# An antibody Fv against DndE

DndE from Bacillaceae is a DNA sulfur modification protein, and the sequence used here may be one domain of it. The binding site spanned its N-terminal strand, neighbouring helices, and a loop and strand further along the chain.

Target sequence: MNFRLKTTEEVAEILKELQSTTNLRPNLLSRIAISLSVLEKSIPNYVESDLNGLDFNRATLTGDQDYFYKAIITQHFGKPLTEEEYFPDLFNAHLTRGIEILSNEYKHLGNYEKLLNYLVNISITQLGEV

Starting design: VH: QVQLVQSGAEVAKPGTSVKLSCKASGYTSTFFEIQWVKQRPGQGLEWIGTIDPDDGETGYAQKFQGKATLTADKSSKTVYMHLSSLASEDSAVYYCAREENVFGDEIIYWGQGTSVTVSS VL: DIVMTQSHLSMSTSLGDPVSITCKASQDIGYNIAWYQQKPGQSPRRLIYSLFIRDIGVPDRFTGSGAGTDFTFTISSVQAEDLAVYYCQQYLNDDFTFGGGTKLEIK

Predicted starting complex, target first:
Amino acid sequence: MNFRLKTTEEVAEILKELQSTTNLRPNLLSRIAISLSVLEKSIPNYVESDLNGLDFNRATLTGDQDYFYKAIITQHFGKPLTEEEYFPDLFNAHLTRGIEILSNEYKHLGNYEKLLNYLVNISITQLGEV
Amino acid sequence: QVQLVQSGAEVAKPGTSVKLSCKASGYTSTFFEIQWVKQRPGQGLEWIGTIDPDDGETGYAQKFQGKATLTADKSSKTVYMHLSSLASEDSAVYYCAREENVFGDEIIYWGQGTSVTVSS
Amino acid sequence: DIVMTQSHLSMSTSLGDPVSITCKASQDIGYNIAWYQQKPGQSPRRLIYSLFIRDIGVPDRFTGSGAGTDFTFTISSVQAEDLAVYYCQQYLNDDFTFGGGTKLEIK
Repeated sequence: MNFRLKTTEEVAEILKELQSTTNLRPNLLSRIAISLSVLEKSIPNYVESDLNGLDFNRATLTGDQDYFYKAIITQHFGKPLTEEEYFPDLFNAHLTRGIEILSNEYKHLGNYEKLLNYLVNISITQLGEV
Repeated sequence: QVQLVQSGAEVAKPGTSVKLSCKASGYTSTFFEIQWVKQRPGQGLEWIGTIDPDDGETGYAQKFQGKATLTADKSSKTVYMHLSSLASEDSAVYYCAREENVFGDEIIYWGQGTSVTVSS
Repeated sequence: DIVMTQSHLSMSTSLGDPVSITCKASQDIGYNIAWYQQKPGQSPRRLIYSLFIRDIGVPDRFTGSGAGTDFTFTISSVQAEDLAVYYCQQYLNDDFTFGGGTKLEIK
């Protein structure tokens, strides 16, 4: 069973830049990215090449909450997933899309405080719509 | 918290063998391998090999093929390294190490090291 | 067969000053580099992995940078407890190689 995920080089560079400017750890940024990606209704594009970025253990990416990320990705996908369908490929697709969303919002907002406000407001809106 | 406790110092004669142990205590995850590292006095670190303690699968550096043999006892959370045909260049400190997940972050634990002295 | 070269066997610095330790790989290793600290009489400790990610509990003064084959480990403000030997390590393709080590001395 493959418990490792390799990111694209672009995702790796974005994670490096965001850690440098926000002081948030890459595994936390990755979890935020998954959460942002599942807000988009469409299935993210699968990553089929350029796996020359960071190499993460699944436990490092999801921490003690792997069941939660599997559940929200499965719900988003709309039907049951095998373990191999879930990780690493679909997880990495969500990570890649979510990191792009996070990077675009940070560039638009321009600083860490505004990014935090954005993330808080997203969370409040999602709780209200449940 | 994981602790890795290694067996005590060994003094051995050339041409003999020794078996070193590395026992994990505390909570351990199922996704991580045990690494073994050699350090001769006053010198740097050399990777020996890895073992998956759950299924016993191993990998070795080419230099240590035939010299080191890694085995595991899953029930006791202990891995072993057997060093054969001991020579003076095998005199070193041998470390075991394990990656682990602590509060959602990856950390690596090291054993205290086992000193092996090969003397004629 | 990837060789990791640390060109300086030792370096001297003063408390509070920055210091940078370099490491060169014999081929492109991407992000597959880690940095280890070994204090006298102690087991090694990993400080940084994946080029720039600090292990939990590692102070902000320790950073890693570089690309391709050329890598740098930096301590932004050296503390007394930083007296140690520092090793780079590549782990591309689950094959592991350490650099020769750089001893940091405080003058």

Residues are numbered sequentially along each chain, not by an antibody scheme. All structures and outcomes here were predicted by computation, and none was measured. Each mutant was built on, and compared with, the best design up to that point, called the working design.

## Light-chain CDR-L2

The first mutant, light-chain L51F, replaced a leucine with no consistent target contact. It was a poorer predicted binder and was dropped. The phenylalanine only grazed target K16, so its bulk probably bought too little to be worth accommodating.

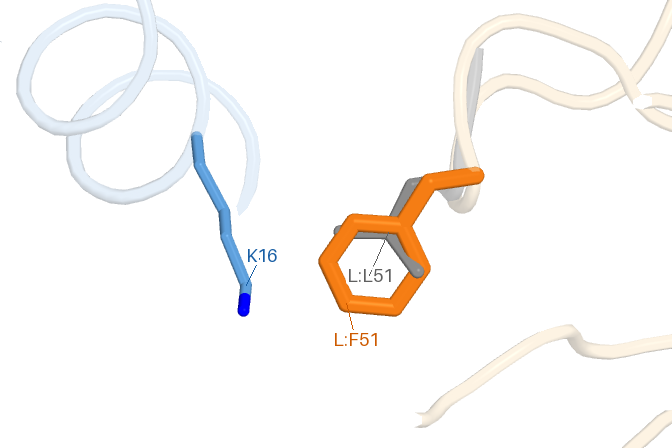
Light-chain L51F near target K16, with the old side chain in gray, the new one in orange and target residues in blue. In every panel, a dashed line is a polar contact in that particular model; the text follows the consensus of the predictions, so the two can differ.

Light-chain I53S changed an isoleucine that rested against target P26. Predicted affinity decreased sharply, and the mutation was discarded. The complex could not be modelled with confidence, but a small polar serine would plausibly leave the proline ring without its hydrophobic cover.

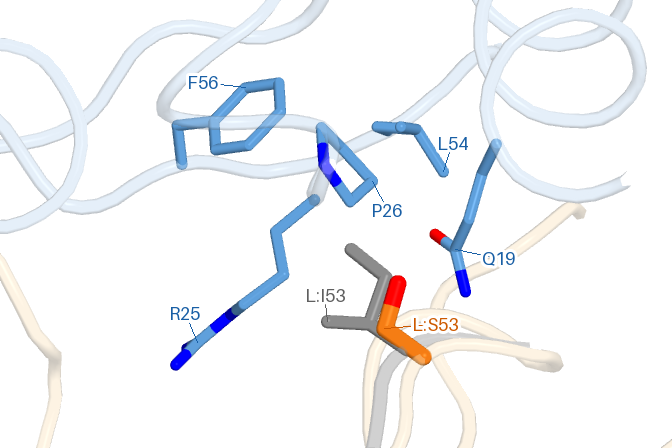
Light-chain I53S with target R25, P26 and L54.

## Heavy-chain CDR-H3, with a position in CDR-L1

Heavy-chain D105Y was paired with light-chain N32H. The aspartate had lain against target R25, forming a salt bridge with it and a hydrogen bond to target N27; the asparagine only brushed target D55. The mutant was expected to be a much weaker binder and was rejected. No reliable pose emerged. Losing the salt bridge may have mattered, but either mutation could have been responsible.

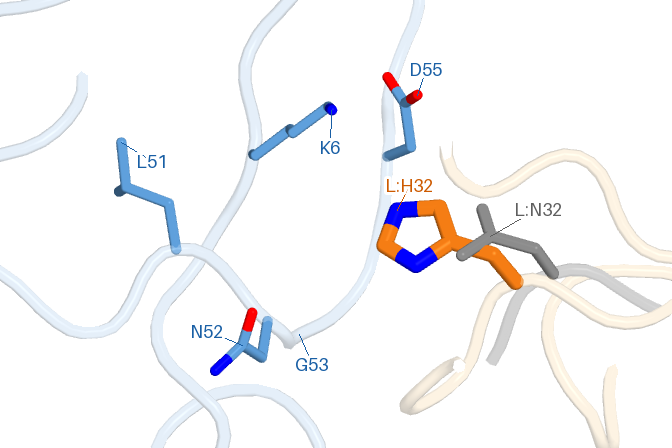
Light-chain N32H with target K6, L51, N52 and D55.

Heavy-chain E106Q removed the charge from a glutamate that touched and hydrogen-bonded to target T60. Predicted affinity was essentially unchanged, so the glutamate stayed. Glutamine kept the contact without the hydrogen bond, suggesting that the bond added little.

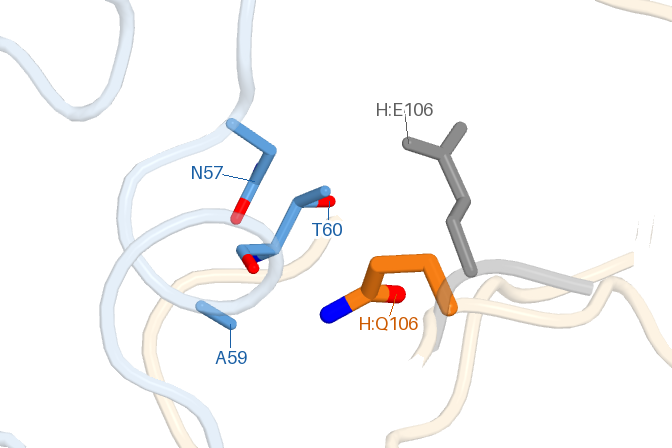
Heavy-chain E106Q with target N57, A59 and T60.

Heavy-chain E106L put a hydrophobic residue in place of the same T60 partner. This mutant was a comparable predicted binder and was not adopted. Leucine also leaned on target T60, while nearby loop contacts shifted. Covering the threonine seemed to be enough, whatever the polarity.

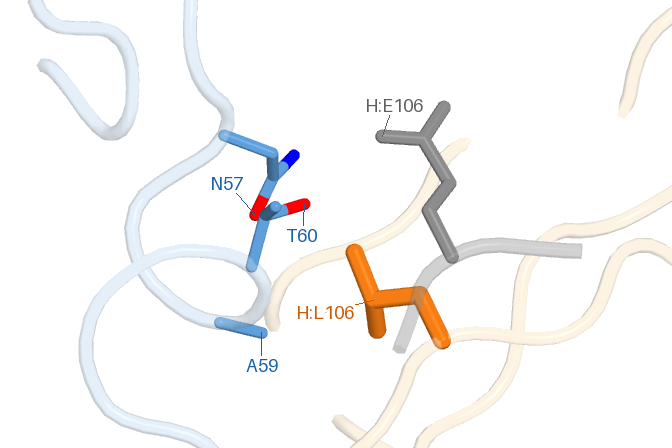
Heavy-chain E106L with target N57, A59 and T60.

Heavy-chain N101G removed a side chain that hydrogen-bonded to the backbone of target A59. Predicted affinity held level, and the working design stood. Glycine scarcely reached A59, so the asparagine's bond was apparently dispensable.

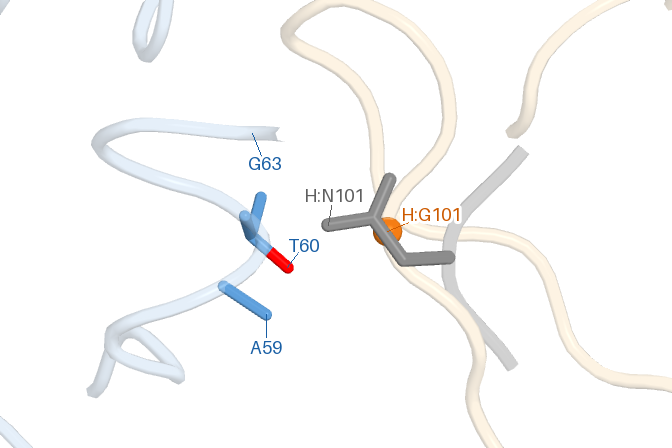
Heavy-chain N101G with target A59, T60 and G63.

## Aromatic residues in CDR-L2 and CDR-H1

Light-chain F52Y added a hydroxyl to a ring lying against target K16, Q19 and L54. Predicted affinity increased, and this became the working design. Tyrosine stayed against K16 and hydrogen-bonded to Q19, while light-chain Y31 gained a backbone hydrogen bond with target N52. Although some CDR-H3 hydrogen bonds were lost, a ring with a polar tip probably suited this helix face, which offers both the lysine's hydrocarbon stem and a glutamine amide.

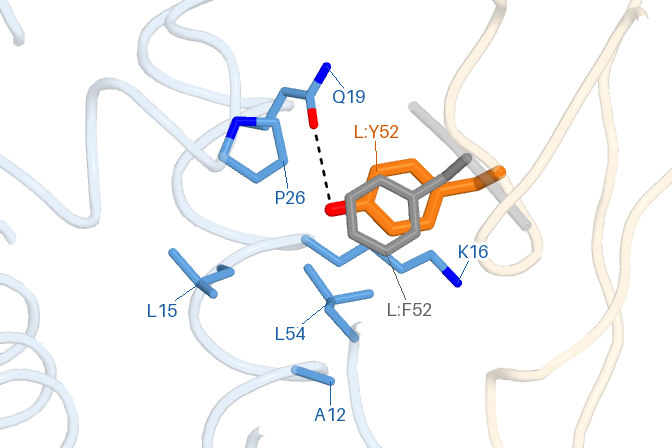
Light-chain F52Y with target K16, Q19 and L54.

Light-chain Y52W then enlarged the ring that touched target K16 and bonded to Q19. The mutant was expected to be a weaker binder, so tyrosine remained. Tryptophan spread over target L15, K16, P26 and L54, but the Q19 bond disappeared, as did a salt bridge from heavy-chain E99 to target R4. Broader hydrophobic contact apparently did not make up for those polar interactions.

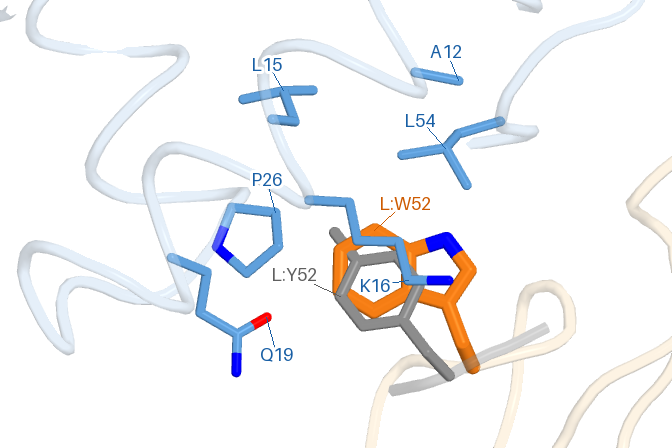
Light-chain Y52W with target L15, K16, Q19, P26 and L54.

Heavy-chain F31Y altered a ring that sat against target F3 and A59, at a residue whose backbone hydrogen-bonded to target N57. This was a better predicted binder and was carried forward. Tyrosine kept the F3 contact and the backbone bond but no longer lay against A59. With no new partner evident for the hydroxyl, the contacts did not explain the gain.

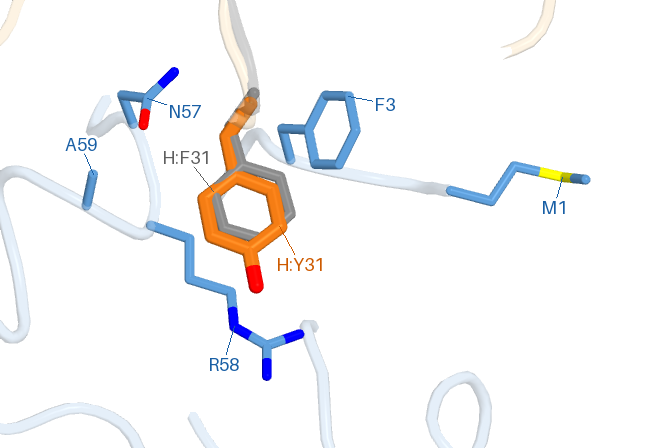
Heavy-chain F31Y with target F3, N57 and A59.

## The light chain facing target K6 and residues 51–55

Light-chain I29H and L92E were introduced together. The isoleucine had made marginal contact with target N52, and the leucine had rested on target L51. Predicted affinity decreased steeply, and neither was kept. Histidine found no lasting partner. Glutamate formed a salt bridge with target K6, but the L51 contact was lost, along with heavy-chain contacts to target N57 and R4. The new charge pair did not ensure a gain, though the blame could not be assigned to one mutation.

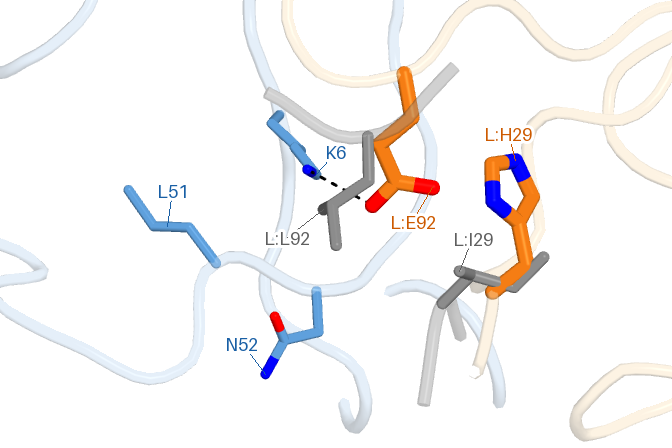
Light-chain L92E and I29H with target K6, L51 and N52.

Light-chain N32L replaced an asparagine that by now hydrogen-bonded to target K6 and the backbone of target L51. The result, a far poorer predicted binder, was set aside. Leucine touched target K6 and N52 but could make neither bond. Since the two side chains are similar in size, the polar amide was probably what counted.

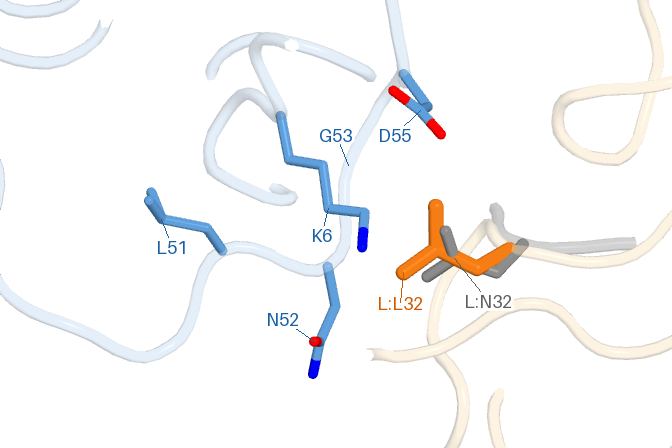
Light-chain N32L with target K6, L51 and N52.

The next mutant combined heavy-chain F32Y with light-chain Y31S. The phenylalanine had contacted target N57 and A59. The tyrosine had covered target E9, A12, E13, G53 and L54, hydrogen-bonding to E13 and, backbone to backbone, to N52. The pair was expected to bind far more weakly and was dropped. Its binding mode was uncertain. Removing the ring that spanned helix and strand was a plausible cause, although neither mutation was tested alone.

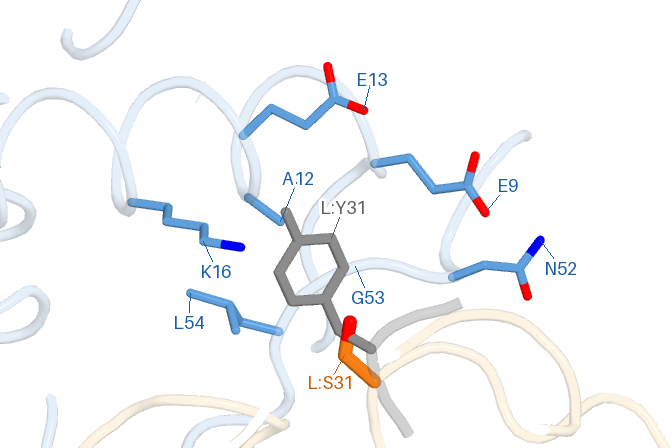
Light-chain Y31S with target E9, A12, E13, G53 and L54.

Light-chain S50R put a long, charged side chain where serine had just skimmed target L54 and D55. Predicted affinity decreased greatly, so serine stayed. No dependable structure was obtained. Despite the nearby aspartate, there may have been too little room for arginine against the strand.

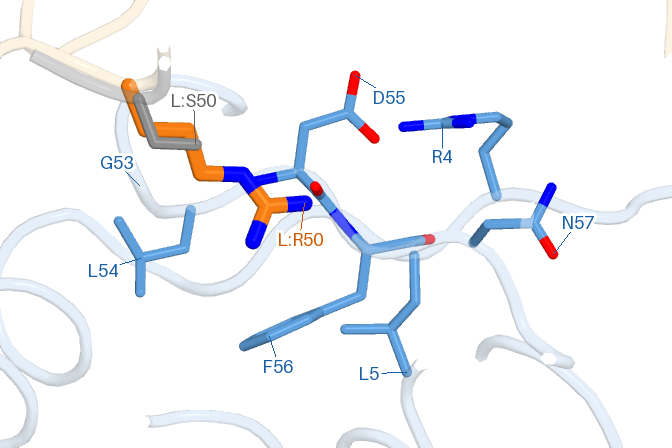
Light-chain S50R, laid onto the earlier design's pose, with target R4, L54, D55 and N57.

## Heavy-chain CDR-H2 and CDR-H3, light-chain CDR-L1 and CDR-L3

Heavy-chain D55Y and N101S changed an aspartate with no regular target contact and an asparagine then resting on target A59. The mutant was a similar predicted binder and was not taken up. Tyrosine reached target M1 and F3, while serine touched A59 and bonded to its backbone. These added contacts brought no apparent net benefit.

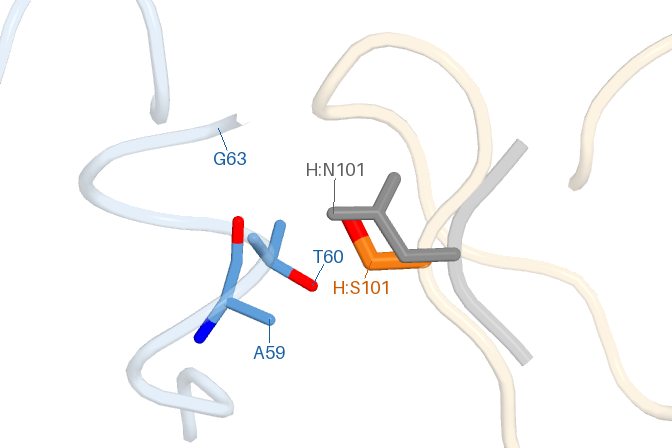
Heavy-chain N101S with target A59, T60 and G63.

Heavy-chain D55S tested the same unengaged aspartate alone. Predicted affinity stayed about the same, as did the working design. Serine also made no steady contact, consistent with a tolerant position at the rim.

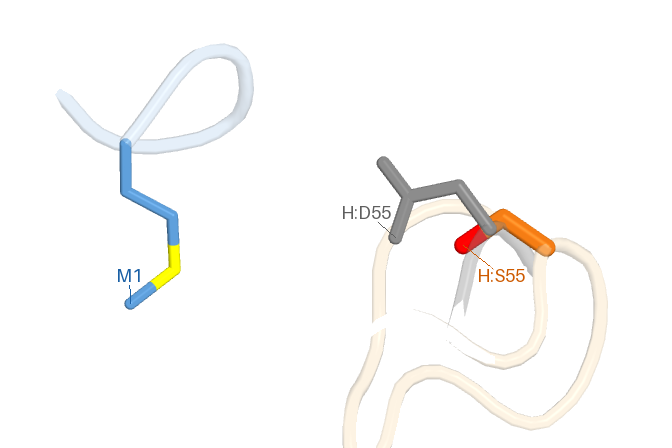
Heavy-chain D55S near target M1.

Heavy-chain N101A and light-chain L92K replaced residues lying against target A59 and L51, respectively. This mutant was expected to be a stronger binder, and both mutations entered the working design. Alanine kept the A59 contact. Lysine hydrogen-bonded to target N52 and, through its backbone, to target K6, while heavy-chain E106 gained a bond to the backbone of target N57. The extra polar contacts may have helped, but neither mutation could be credited separately.

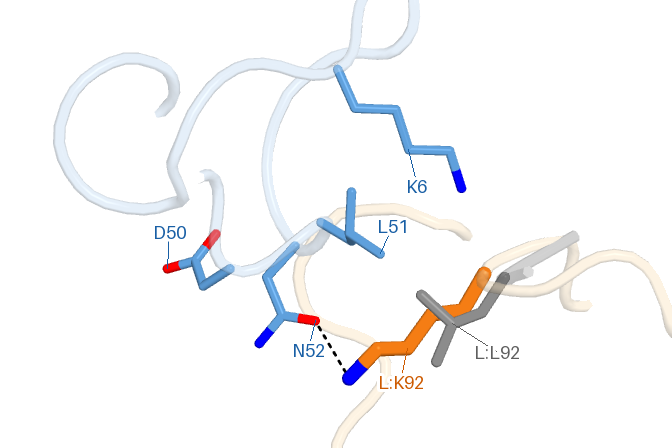
Light-chain L92K with target K6, D50, L51 and N52.

Light-chain N32S and Y91L changed the asparagine bonded to target K6 and the L51 backbone, and a tyrosine whose backbone bonded to K6. The mutant was a much poorer predicted binder and was discarded. Both new residues kept their K6 bonds, but the shorter serine missed L51, and light-chain D28 lost its bond to target N52. This fitted a need for asparagine at light-chain position 32, though the missing tyrosine ring may also have contributed.

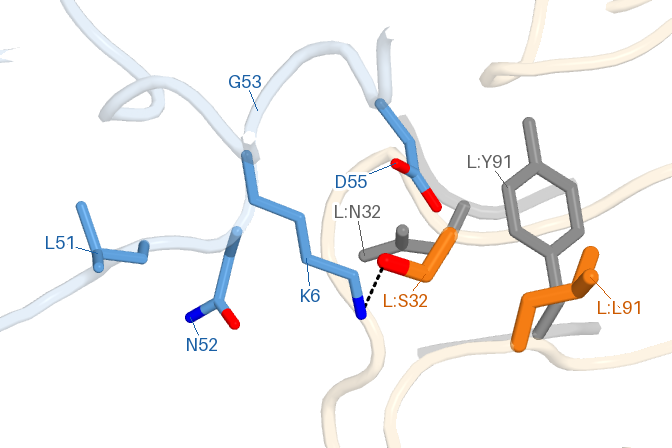
Light-chain N32S and Y91L with target K6, L51 and N52.

## The final design

The best design carried heavy-chain F31Y and N101A with light-chain F52Y and L92K. It was a far better predicted binder than the starting Fv, and its interface was modelled with confidence.

Final design: VH: QVQLVQSGAEVAKPGTSVKLSCKASGYTSTYFEIQWVKQRPGQGLEWIGTIDPDDGETGYAQKFQGKATLTADKSSKTVYMHLSSLASEDSAVYYCAREEAVFGDEIIYWGQGTSVTVSS VL: DIVMTQSHLSMSTSLGDPVSITCKASQDIGYNIAWYQQKPGQSPRRLIYSLYIRDIGVPDRFTGSGAGTDFTFTISSVQAEDLAVYYCQQYKNDDFTFGGGTKLEIK

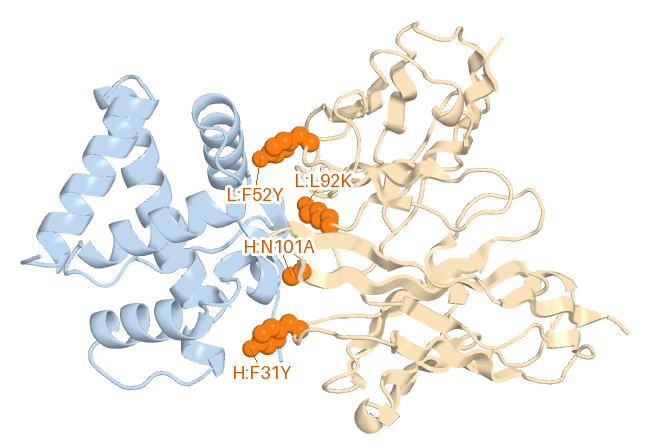
The final complex, with the target in pale blue, the binder in pale orange and side chains that differ from the start as orange spheres.

## What the target wants from a binder

The predictions favored tyrosine at light-chain 52, against target K16 and Q19, and at heavy-chain 31, against target F3. They also favored hydrophobic isoleucine at light-chain 53 and asparagine at light-chain 32, linking target K6 to the L51 backbone. Light-chain K92 with heavy-chain A101 was favored as a pair.

Light-chain Y31, spanning helix and strand, and heavy-chain D105, paired with target R25, looked worth preserving, though each was changed only in a double mutant. Acidic heavy-chain E99 and E106 met target R4 in the final model. Even so, heavy-chain 106 had tolerated neutral replacements earlier, and heavy-chain 55 and 101 were also permissive.

The predictions argued against extra bulk at light-chain 50 and 51, tryptophan at 52, serine at 53 and leucine at 32. New contacts alone were a poor guide, since several mutants gained them with no increase in predicted affinity.